The target was the DUF4314 domain-containing protein from Bacillaceae.

Target sequence: MTLTEAEQPTSHTVVNKKIIENIQRLYKKGLQVELLNINDKSINIPVGTKAEVVGTDDQGRIFVKLPTNRIISLHFGQDQFKLGG

Starting minibinder sequence: SEDEEFERLLINILKNFAIAIRSAVKEGRDGEKLKELIKAYKELVEFLKEINPEIAKYFEKELERILNQ

All structures and changes in binding described here were predicted by computer, and none was measured in an experiment.

The first step, A20G, weakened predicted binding. Ala20, on the binder's first helix, had rested its methyl group against the target's Leu83, whereas glycine only grazed the target's Lys82. Nearby, the binder's Ile19 moved from the target's Lys82 to Gln80, and the binder's Lys33 came against Leu83. These adjustments apparently did not make up for the missing methyl group, and the flexibility of glycine may also have made the helix less stable. The starting design remained the incumbent, the best design so far and the base for the next edit.

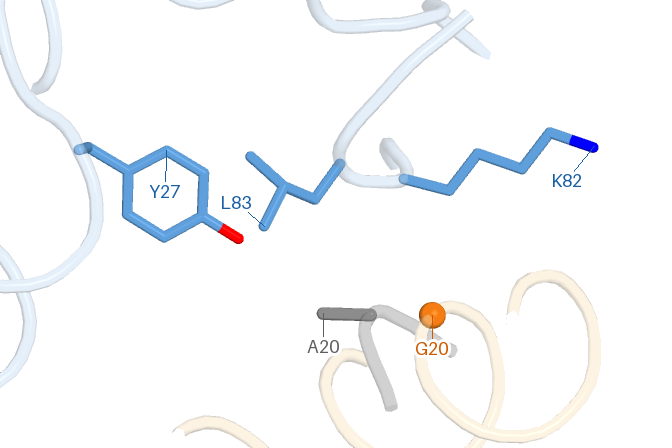
A20G is shown with the old side chain in gray, the new residue in orange, and the target's Tyr27, Lys82 and Leu83 in blue. Dashes in these pictures mark polar contacts in a single prediction; the discussion ignores those that don't recur across predictions.

With F17W, also on the first helix, the modelled interface deteriorated. The binder's Phe17 had lain against the target's Leu26 and Phe76. Tryptophan kept both and extended to the target's Asn22 and Ile23, but the binder's Leu37 lost its hold on Leu26. In these surroundings the larger ring may have gained its reach at the expense of neighbouring packing, and the edit was dropped.

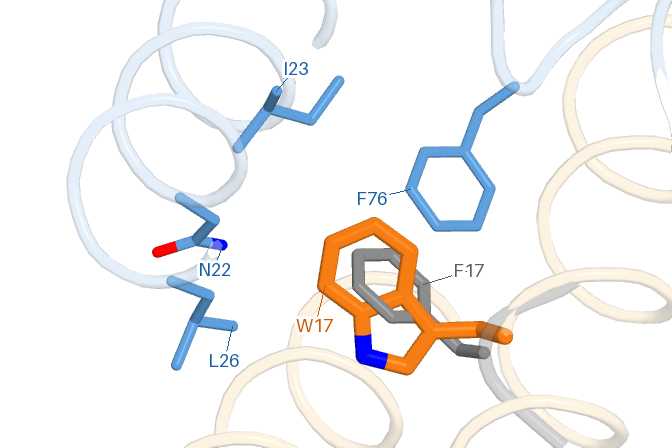
F17W is shown beside the target's Asn22, Ile23, Leu26 and Phe76.

E54K left predicted binding essentially unchanged. Position 54 lay on the binder's third helix, and neither glutamate nor lysine made lasting contact with the target from there. The charge reversal was probably too far from the interface to matter, and the incumbent kept Glu54.

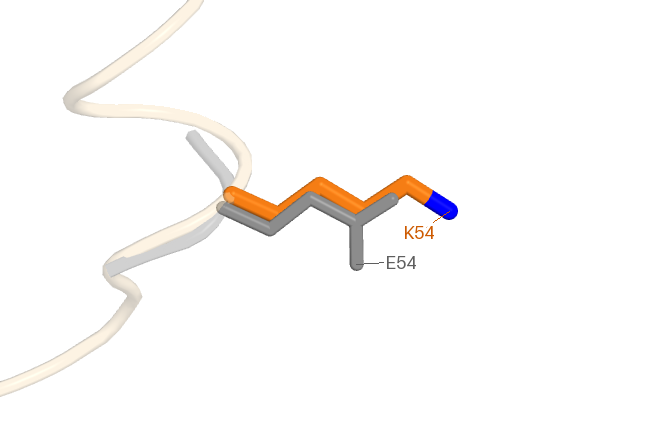
E54K is shown with no target residue near enough to be drawn.

The next step combined F17L/F47L/E50Q, and the variant was expected to be a much weaker binder. In the incumbent, Phe17 covered the target's Leu26 and Phe76, while Phe47 on the second helix lay across the target's Thr10, Val15 and Lys18. The binder's Glu50 sat against the target's Pro9 and Thr10 and formed hydrogen bonds with both the backbone and side chain of Thr10. The variant could not be placed reliably on the target, so its contacts were unknown. Smaller hydrophobic side chains and the loss of a charged hydrogen-bond acceptor were both plausible costs, but no single edit could be blamed, and none was kept.

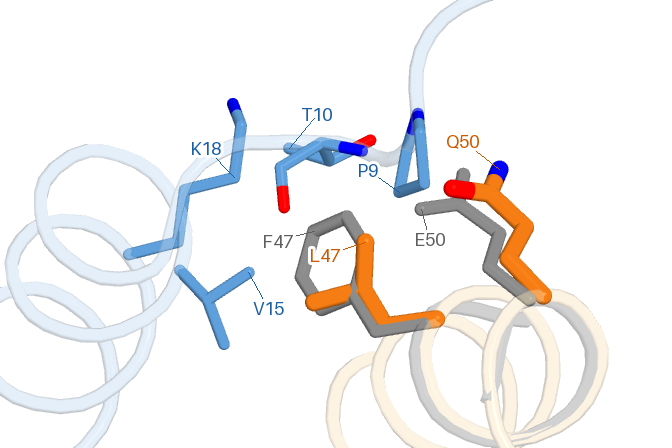
F47L/E50Q is shown with the variant laid onto the earlier design's pose, near the target's Pro9, Thr10, Val15 and Lys18.

L9Y/E36T/F47M underperformed the incumbent in silico by a wide margin and was discarded. The binder's Leu9, on the first helix, had only brushed the target's Asn16 and Gly77, and its Glu36, on the second, had been just as lightly engaged with the target's Arg25 and Leu26. Of the residues replaced, only Phe47 had packed substantially against the target. No dependable binding arrangement emerged for the variant. Exchanging that flat ring for a flexible methionine was one possible cause, though a bulky tyrosine or a threonine poorly suited to a helix could also have contributed.

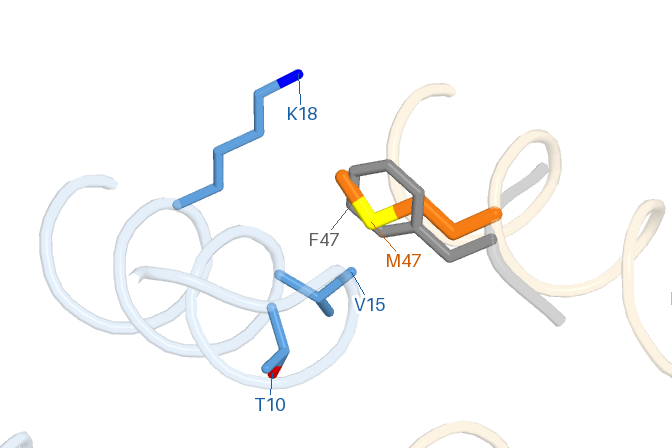
F47M is shown with the target's Thr10, Val15 and Lys18.

Predicted binding was weaker after F6M, near the start of the binder's first helix. Methionine met the same target residues as phenylalanine had, His12 and Val15. Elsewhere, the binder's Leu9 came against the target's Ile19 while the binder's Leu44 left it. The contacts alone did not clearly explain the loss, although a rigid aromatic ring may have fitted against histidine and valine better than a flexible chain did. Phe6 stayed.

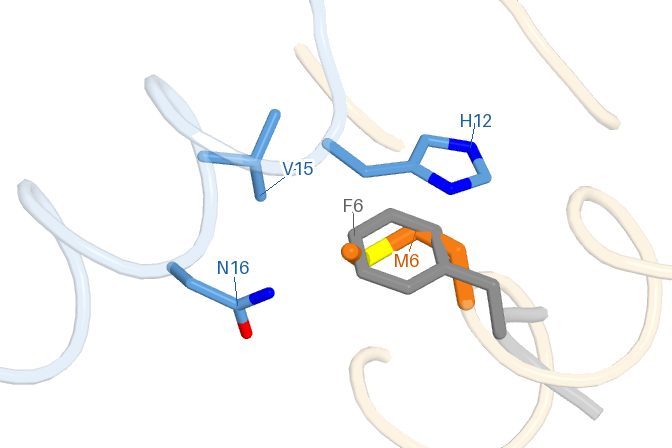
F6M is shown next to the target's His12, Val15 and Asn16.

D3K/K33N/E50Y made predicted binding far weaker. The binder's Asp3, on the first helix, had scarcely reached the target's His12. The other residues made hydrogen bonds from opposite ends of the second helix, Lys33 to the backbone of the target's Leu26 and Glu50 to the target's Thr10. The variant's position on the target was too uncertain for new contacts to be read. Asparagine may have been too short to stand in for lysine, and tyrosine was unlikely to reproduce the bonding of a carboxylate, but the effects could not be separated. The starting design was still the incumbent.

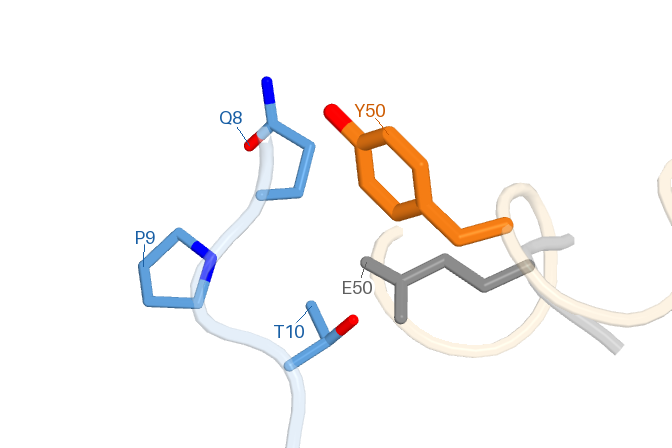
E50Y is shown near the target's Gln8, Pro9 and Thr10.

With I13V, in the middle of the first helix, the modelled interface improved. The binder's Ile13 had touched the target's Ile19, Phe76 and Gly77. Valine, one carbon smaller, kept the hydrophobic contacts with Ile19 and Phe76 and withdrew from Gly77. One reading was that isoleucine had crowded the target's loop in this version of the binder, and that valine let the helix settle more comfortably. The I13V design became the incumbent.

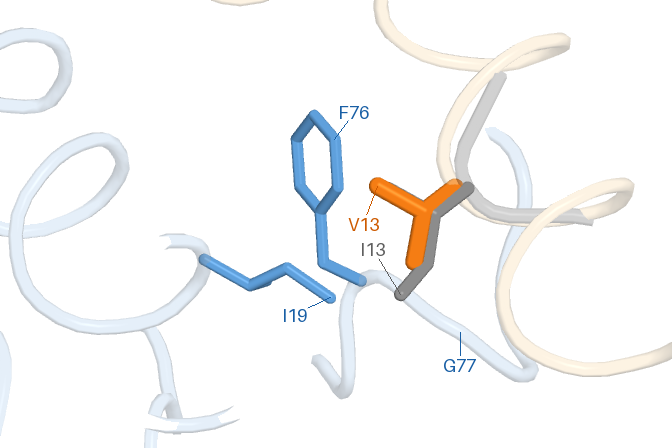
I13V is shown among the target's Ile19, Phe76 and Gly77.

F17W was then made alongside Val13, and predicted binding was much weaker. As before, tryptophan added the target's Asn22 and Ile23 to the contacts that phenylalanine made with Leu26 and Phe76. This time the losses ran along the first helix. The binder's Asn16 lost its hydrogen bond to the backbone of the target's Phe81, the binder's Ile19 left the target's Leu36, and the binder's Ser23 left the target's Leu83. The pattern suggested that, in this setting, the larger ring levered the helix away from the target's strands. The incumbent kept Phe17.

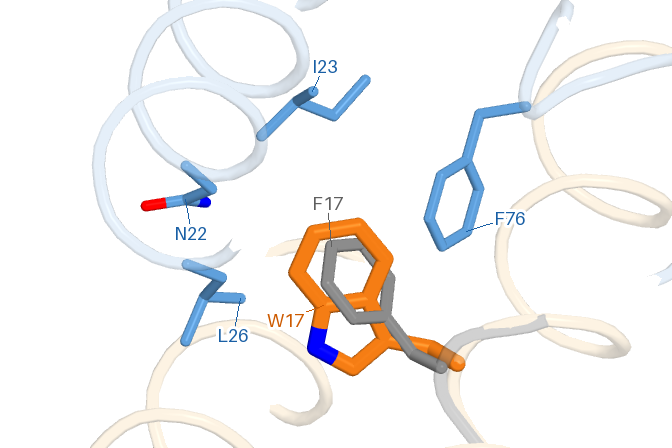
F17W is shown with the target's Asn22, Ile23, Leu26 and Phe76.

The E36P variant was expected to be a weaker binder and was set aside. In the incumbent, Glu36 formed a salt bridge with the target's Arg25. Proline exchanged this for contact with the target's Leu26, and the hydrogen bond from the binder's Lys33 to the Leu26 backbone disappeared. Proline lacks the amide hydrogen used in helical hydrogen bonding, so it may have distorted the part of the second helix that positioned Lys33.

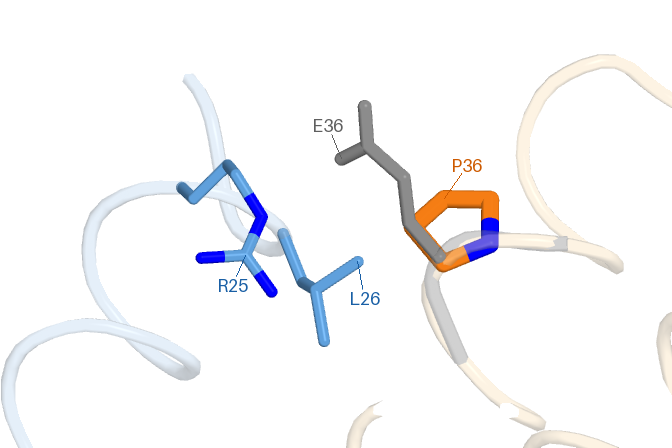
E36P is shown beside the target's Arg25 and Leu26.

I55A performed about as well as the incumbent in silico. Neither isoleucine nor alanine consistently touched the target from this position on the binder's third helix. Together with E54K, the result suggested that this stretch had little direct part in recognition. The edit was not carried forward.

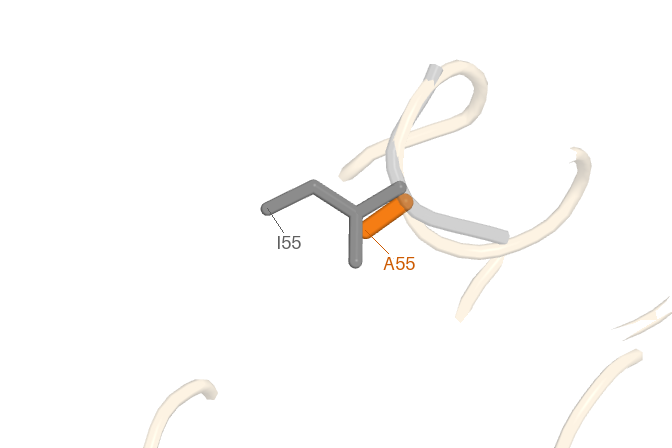
I55A is shown with no target residue within drawing range.

L44V made no appreciable difference to predicted binding. From the binder's second helix, leucine and valine both reached the target's Ile19, so the shorter hydrophobic side chain appeared sufficient for that contact. The incumbent retained Leu44.

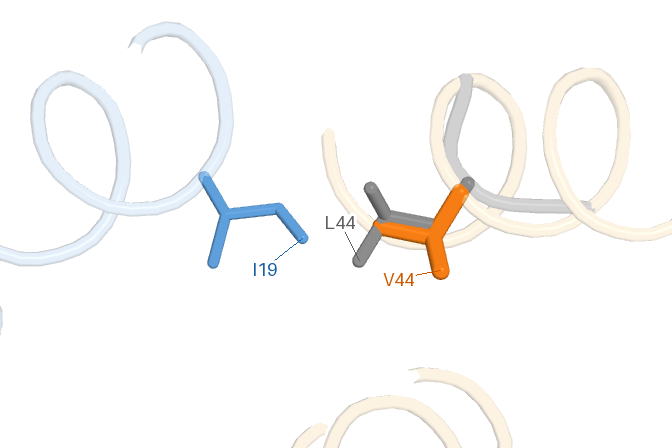
L44V is shown with the target's Ile19.

When the same position was cut back further by L44A, the modelled interface deteriorated. Alanine no longer held the target's Ile19, and the binder's Glu50 lost contact with the target's Pro9. The binder's Asn12 gained hydrogen bonds to the backbone of the target's Phe76 and Asp79, but these evidently did not compensate. A lone methyl group probably left a hydrophobic gap that valine had still been able to fill, and the edit was dropped.

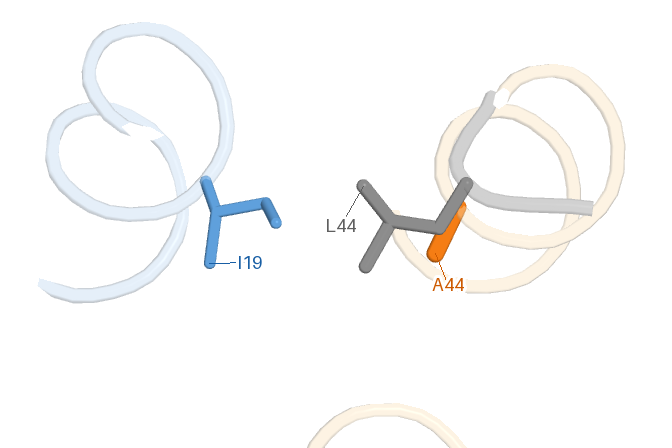
L44A is shown with the target's Ile19.

E36W sharply weakened predicted binding and was not kept. Tryptophan lay against the target's Arg25 and Leu26 in place of the glutamate's salt bridge to Arg25. The binder's Lys33 again lost its hydrogen bond to the Leu26 backbone, and the binder's Ser23 came away from the target's Leu83. The bulky ring may have wedged this end of the interface apart. As with proline, new packing at position 36 came with disruption of an existing backbone hydrogen bond.

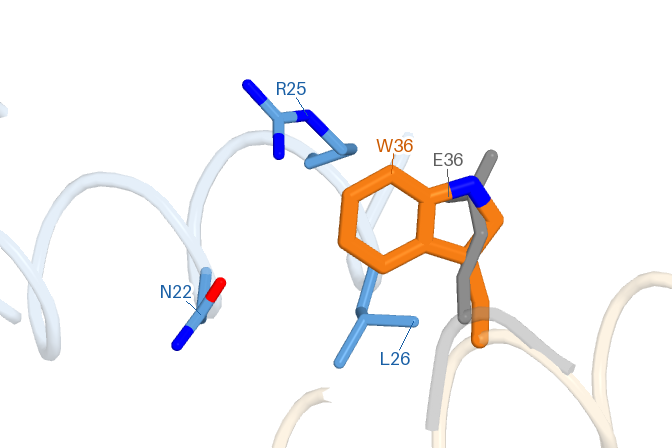
E36W is shown near the target's Asn22, Arg25 and Leu26.

N16Q, on the first helix, outperformed the incumbent in silico. The binder's Asn16 had rested on the target's Phe76 and formed hydrogen bonds with the backbone of Phe76, Asp79 and Phe81. Glutamine kept only the bond to Phe81, but lay against both phenylalanines. Around it, the binder's Ile19 shifted from the target's Leu36 to Gln80, the binder's Ser23 gained the target's Lys82, and the binder's Asn12 lost its hydrogen bond to the backbone of the target's Gly77. The extra methylene seemed to allow a better overall fit, worth more than the hydrogen bonds given up. Gln16 joined Val13 in the new incumbent.

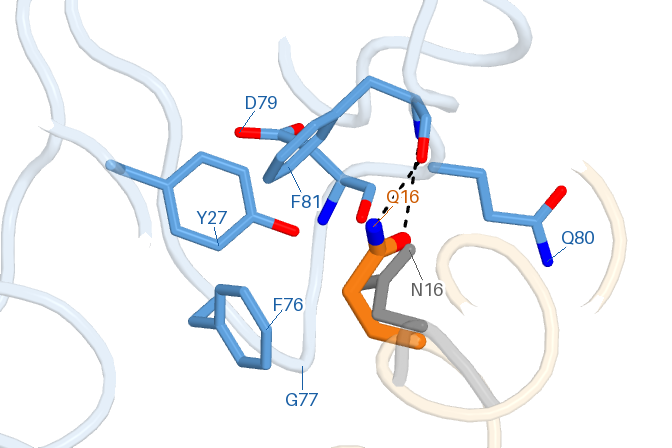
N16Q is shown among the target's Tyr27, Phe76, Gly77, Asp79, Gln80 and Phe81.

The following step, L9M/F17W/L44T, gave a design expected to be a stronger binder. Where the binder's Leu9 had only skimmed the target's Asn16, Met9 settled against the target's Ile19. Thr44, meanwhile, kept just a trace of the contact that Leu44 had made with that isoleucine. The binder's Trp17 retained the target's Leu26 and Phe76 and added Asn22, Ile23 and, unlike in its earlier appearances, Tyr27. The binder's Lys33 also gained packing against the target's Leu26, and its Glu36 re-formed the salt bridge with the target's Arg25.

All three edits passed into the incumbent. Since tryptophan alone had twice underperformed, its effect probably depended on its neighbours. The smaller Thr44 may have made room for the ring while Met9 took over covering the target's Ile19, and Gln16, absent on both earlier occasions, may have seated the helix differently. No variant separated these possibilities, so the gain could be credited only to the combination.

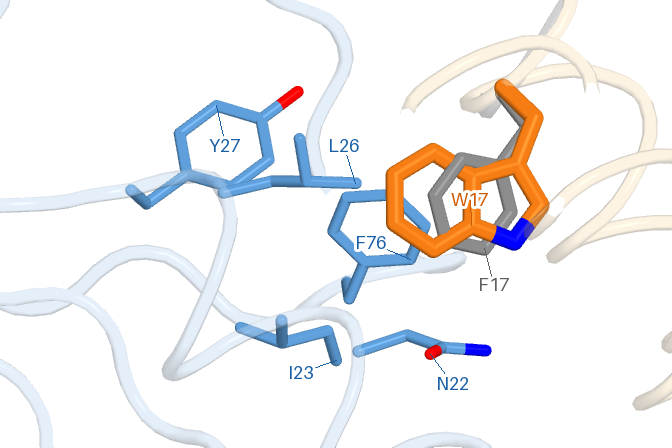
F17W is shown with the target's Asn22, Ile23, Leu26, Tyr27 and Phe76.

V13I restored the starting residue at position 13, and predicted binding stayed about level. Isoleucine touched the target's Ile19 and Phe76 just as valine had, while the binder's Met9 lost its contact with that same Ile19. The earlier advantage of valine thus appeared to depend on the surrounding side chains. Val13 remained in the incumbent.

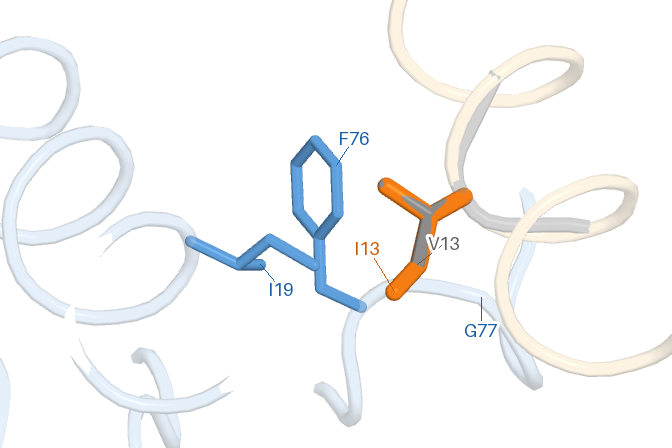
V13I is shown beside the target's Ile19, Phe76 and Gly77.

After E36S, the modelled interface was about as good as before. Serine kept the contact with the target's Leu26 and gave up the salt bridge to the target's Arg25, which therefore looked dispensable in this design. This suggested that proline and tryptophan had suffered more from their shape than from the loss of charge, especially as serine spared the hydrogen bond made by the binder's Lys33. Those edits had been made in an earlier incumbent, however, so the comparison was not exact. Glu36 was retained.

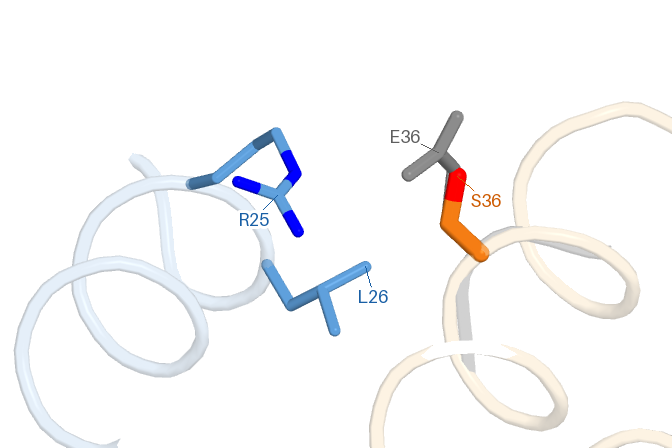
E36S is shown next to the target's Arg25 and Leu26.

E2P roughly matched the incumbent in silico and was not adopted. The binder's Glu2 had leaned on the target's His12, which proline hardly reached, so this peripheral contact seemed to contribute little. Proline is also generally well tolerated at the very beginning of a helix, where its missing amide hydrogen is not needed.

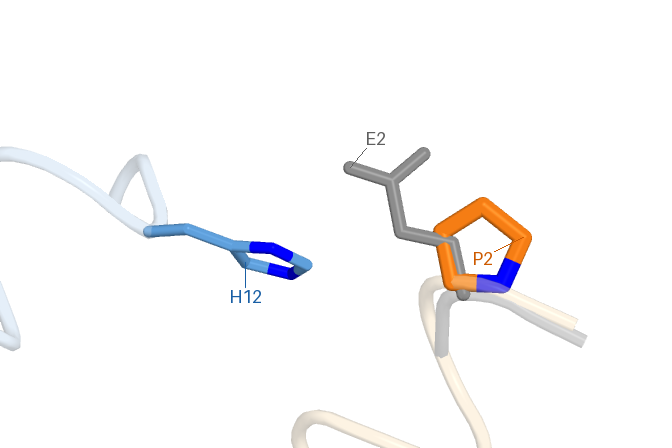
E2P is shown with the target's His12.

The best design overall carried L9M/V13/Q16/W17/T44 as its changed positions, the product of I13V, then N16Q, then L9M/F17W/L44T. It was expected to be a far stronger binder than the starting design, and its interface was predicted with confidence.

Final sequence: SEDEEFERMLINVLKQWAIAIRSAVKEGRDGEKLKELIKAYKETVEFLKEINPEIAKYFEKELERILNQ

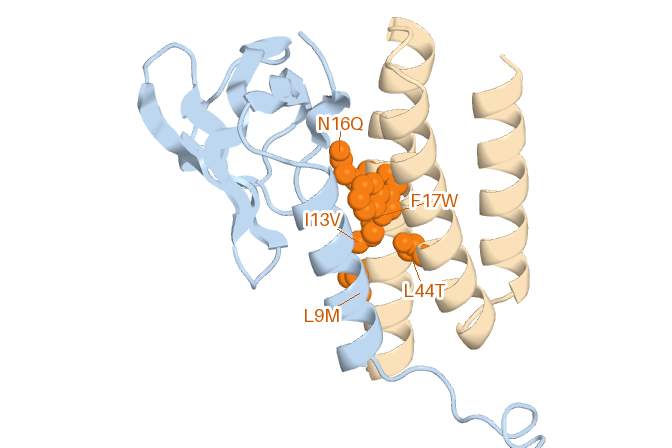
The whole final complex is shown with the target in pale blue, the binder in pale orange, and the side chains changed by L9M/I13V/N16Q/F17W/L44T as orange spheres.

Taken together, the predictions favored a binder whose first two helices covered the target's hydrophobic surface around Ile19, Ile23, Leu26 and Phe76 with side chains matched in size. Binder position 17 was aromatic in every incumbent, but tryptophan was favored only in the company of Met9, Gln16 and Thr44, and was unfavorable on both occasions when it was introduced alone. Position 13 suited a branched hydrophobic residue, with valine at least as good as isoleucine. Position 44 accepted leucine or valine, and threonine within that same combination, but not alanine as a single edit. At position 16 the predictions preferred glutamine, which combined packing against the target's Phe76 and Phe81 with a hydrogen bond to the Phe81 backbone.

Around this centre, the predictions favored the binder's Phe6 over methionine against the target's His12 and Val15, and the binder's Ala20 over glycine against the target's Leu83. They also supported keeping the binder's Phe47 across the target's Thr10, Val15 and Lys18, its Glu50 bonded to the target's Thr10, and its Lys33 bonded to the backbone of the target's Leu26, although these three were only ever changed alongside other residues. Binder position 36 tolerated glutamate or a small polar serine, while proline and especially tryptophan weakened predicted binding. The edits tried at binder positions 2, 54 and 55 made little difference. Throughout, the predictions disfavored added bulk that displaced existing contacts, however much of the target the new side chain touched.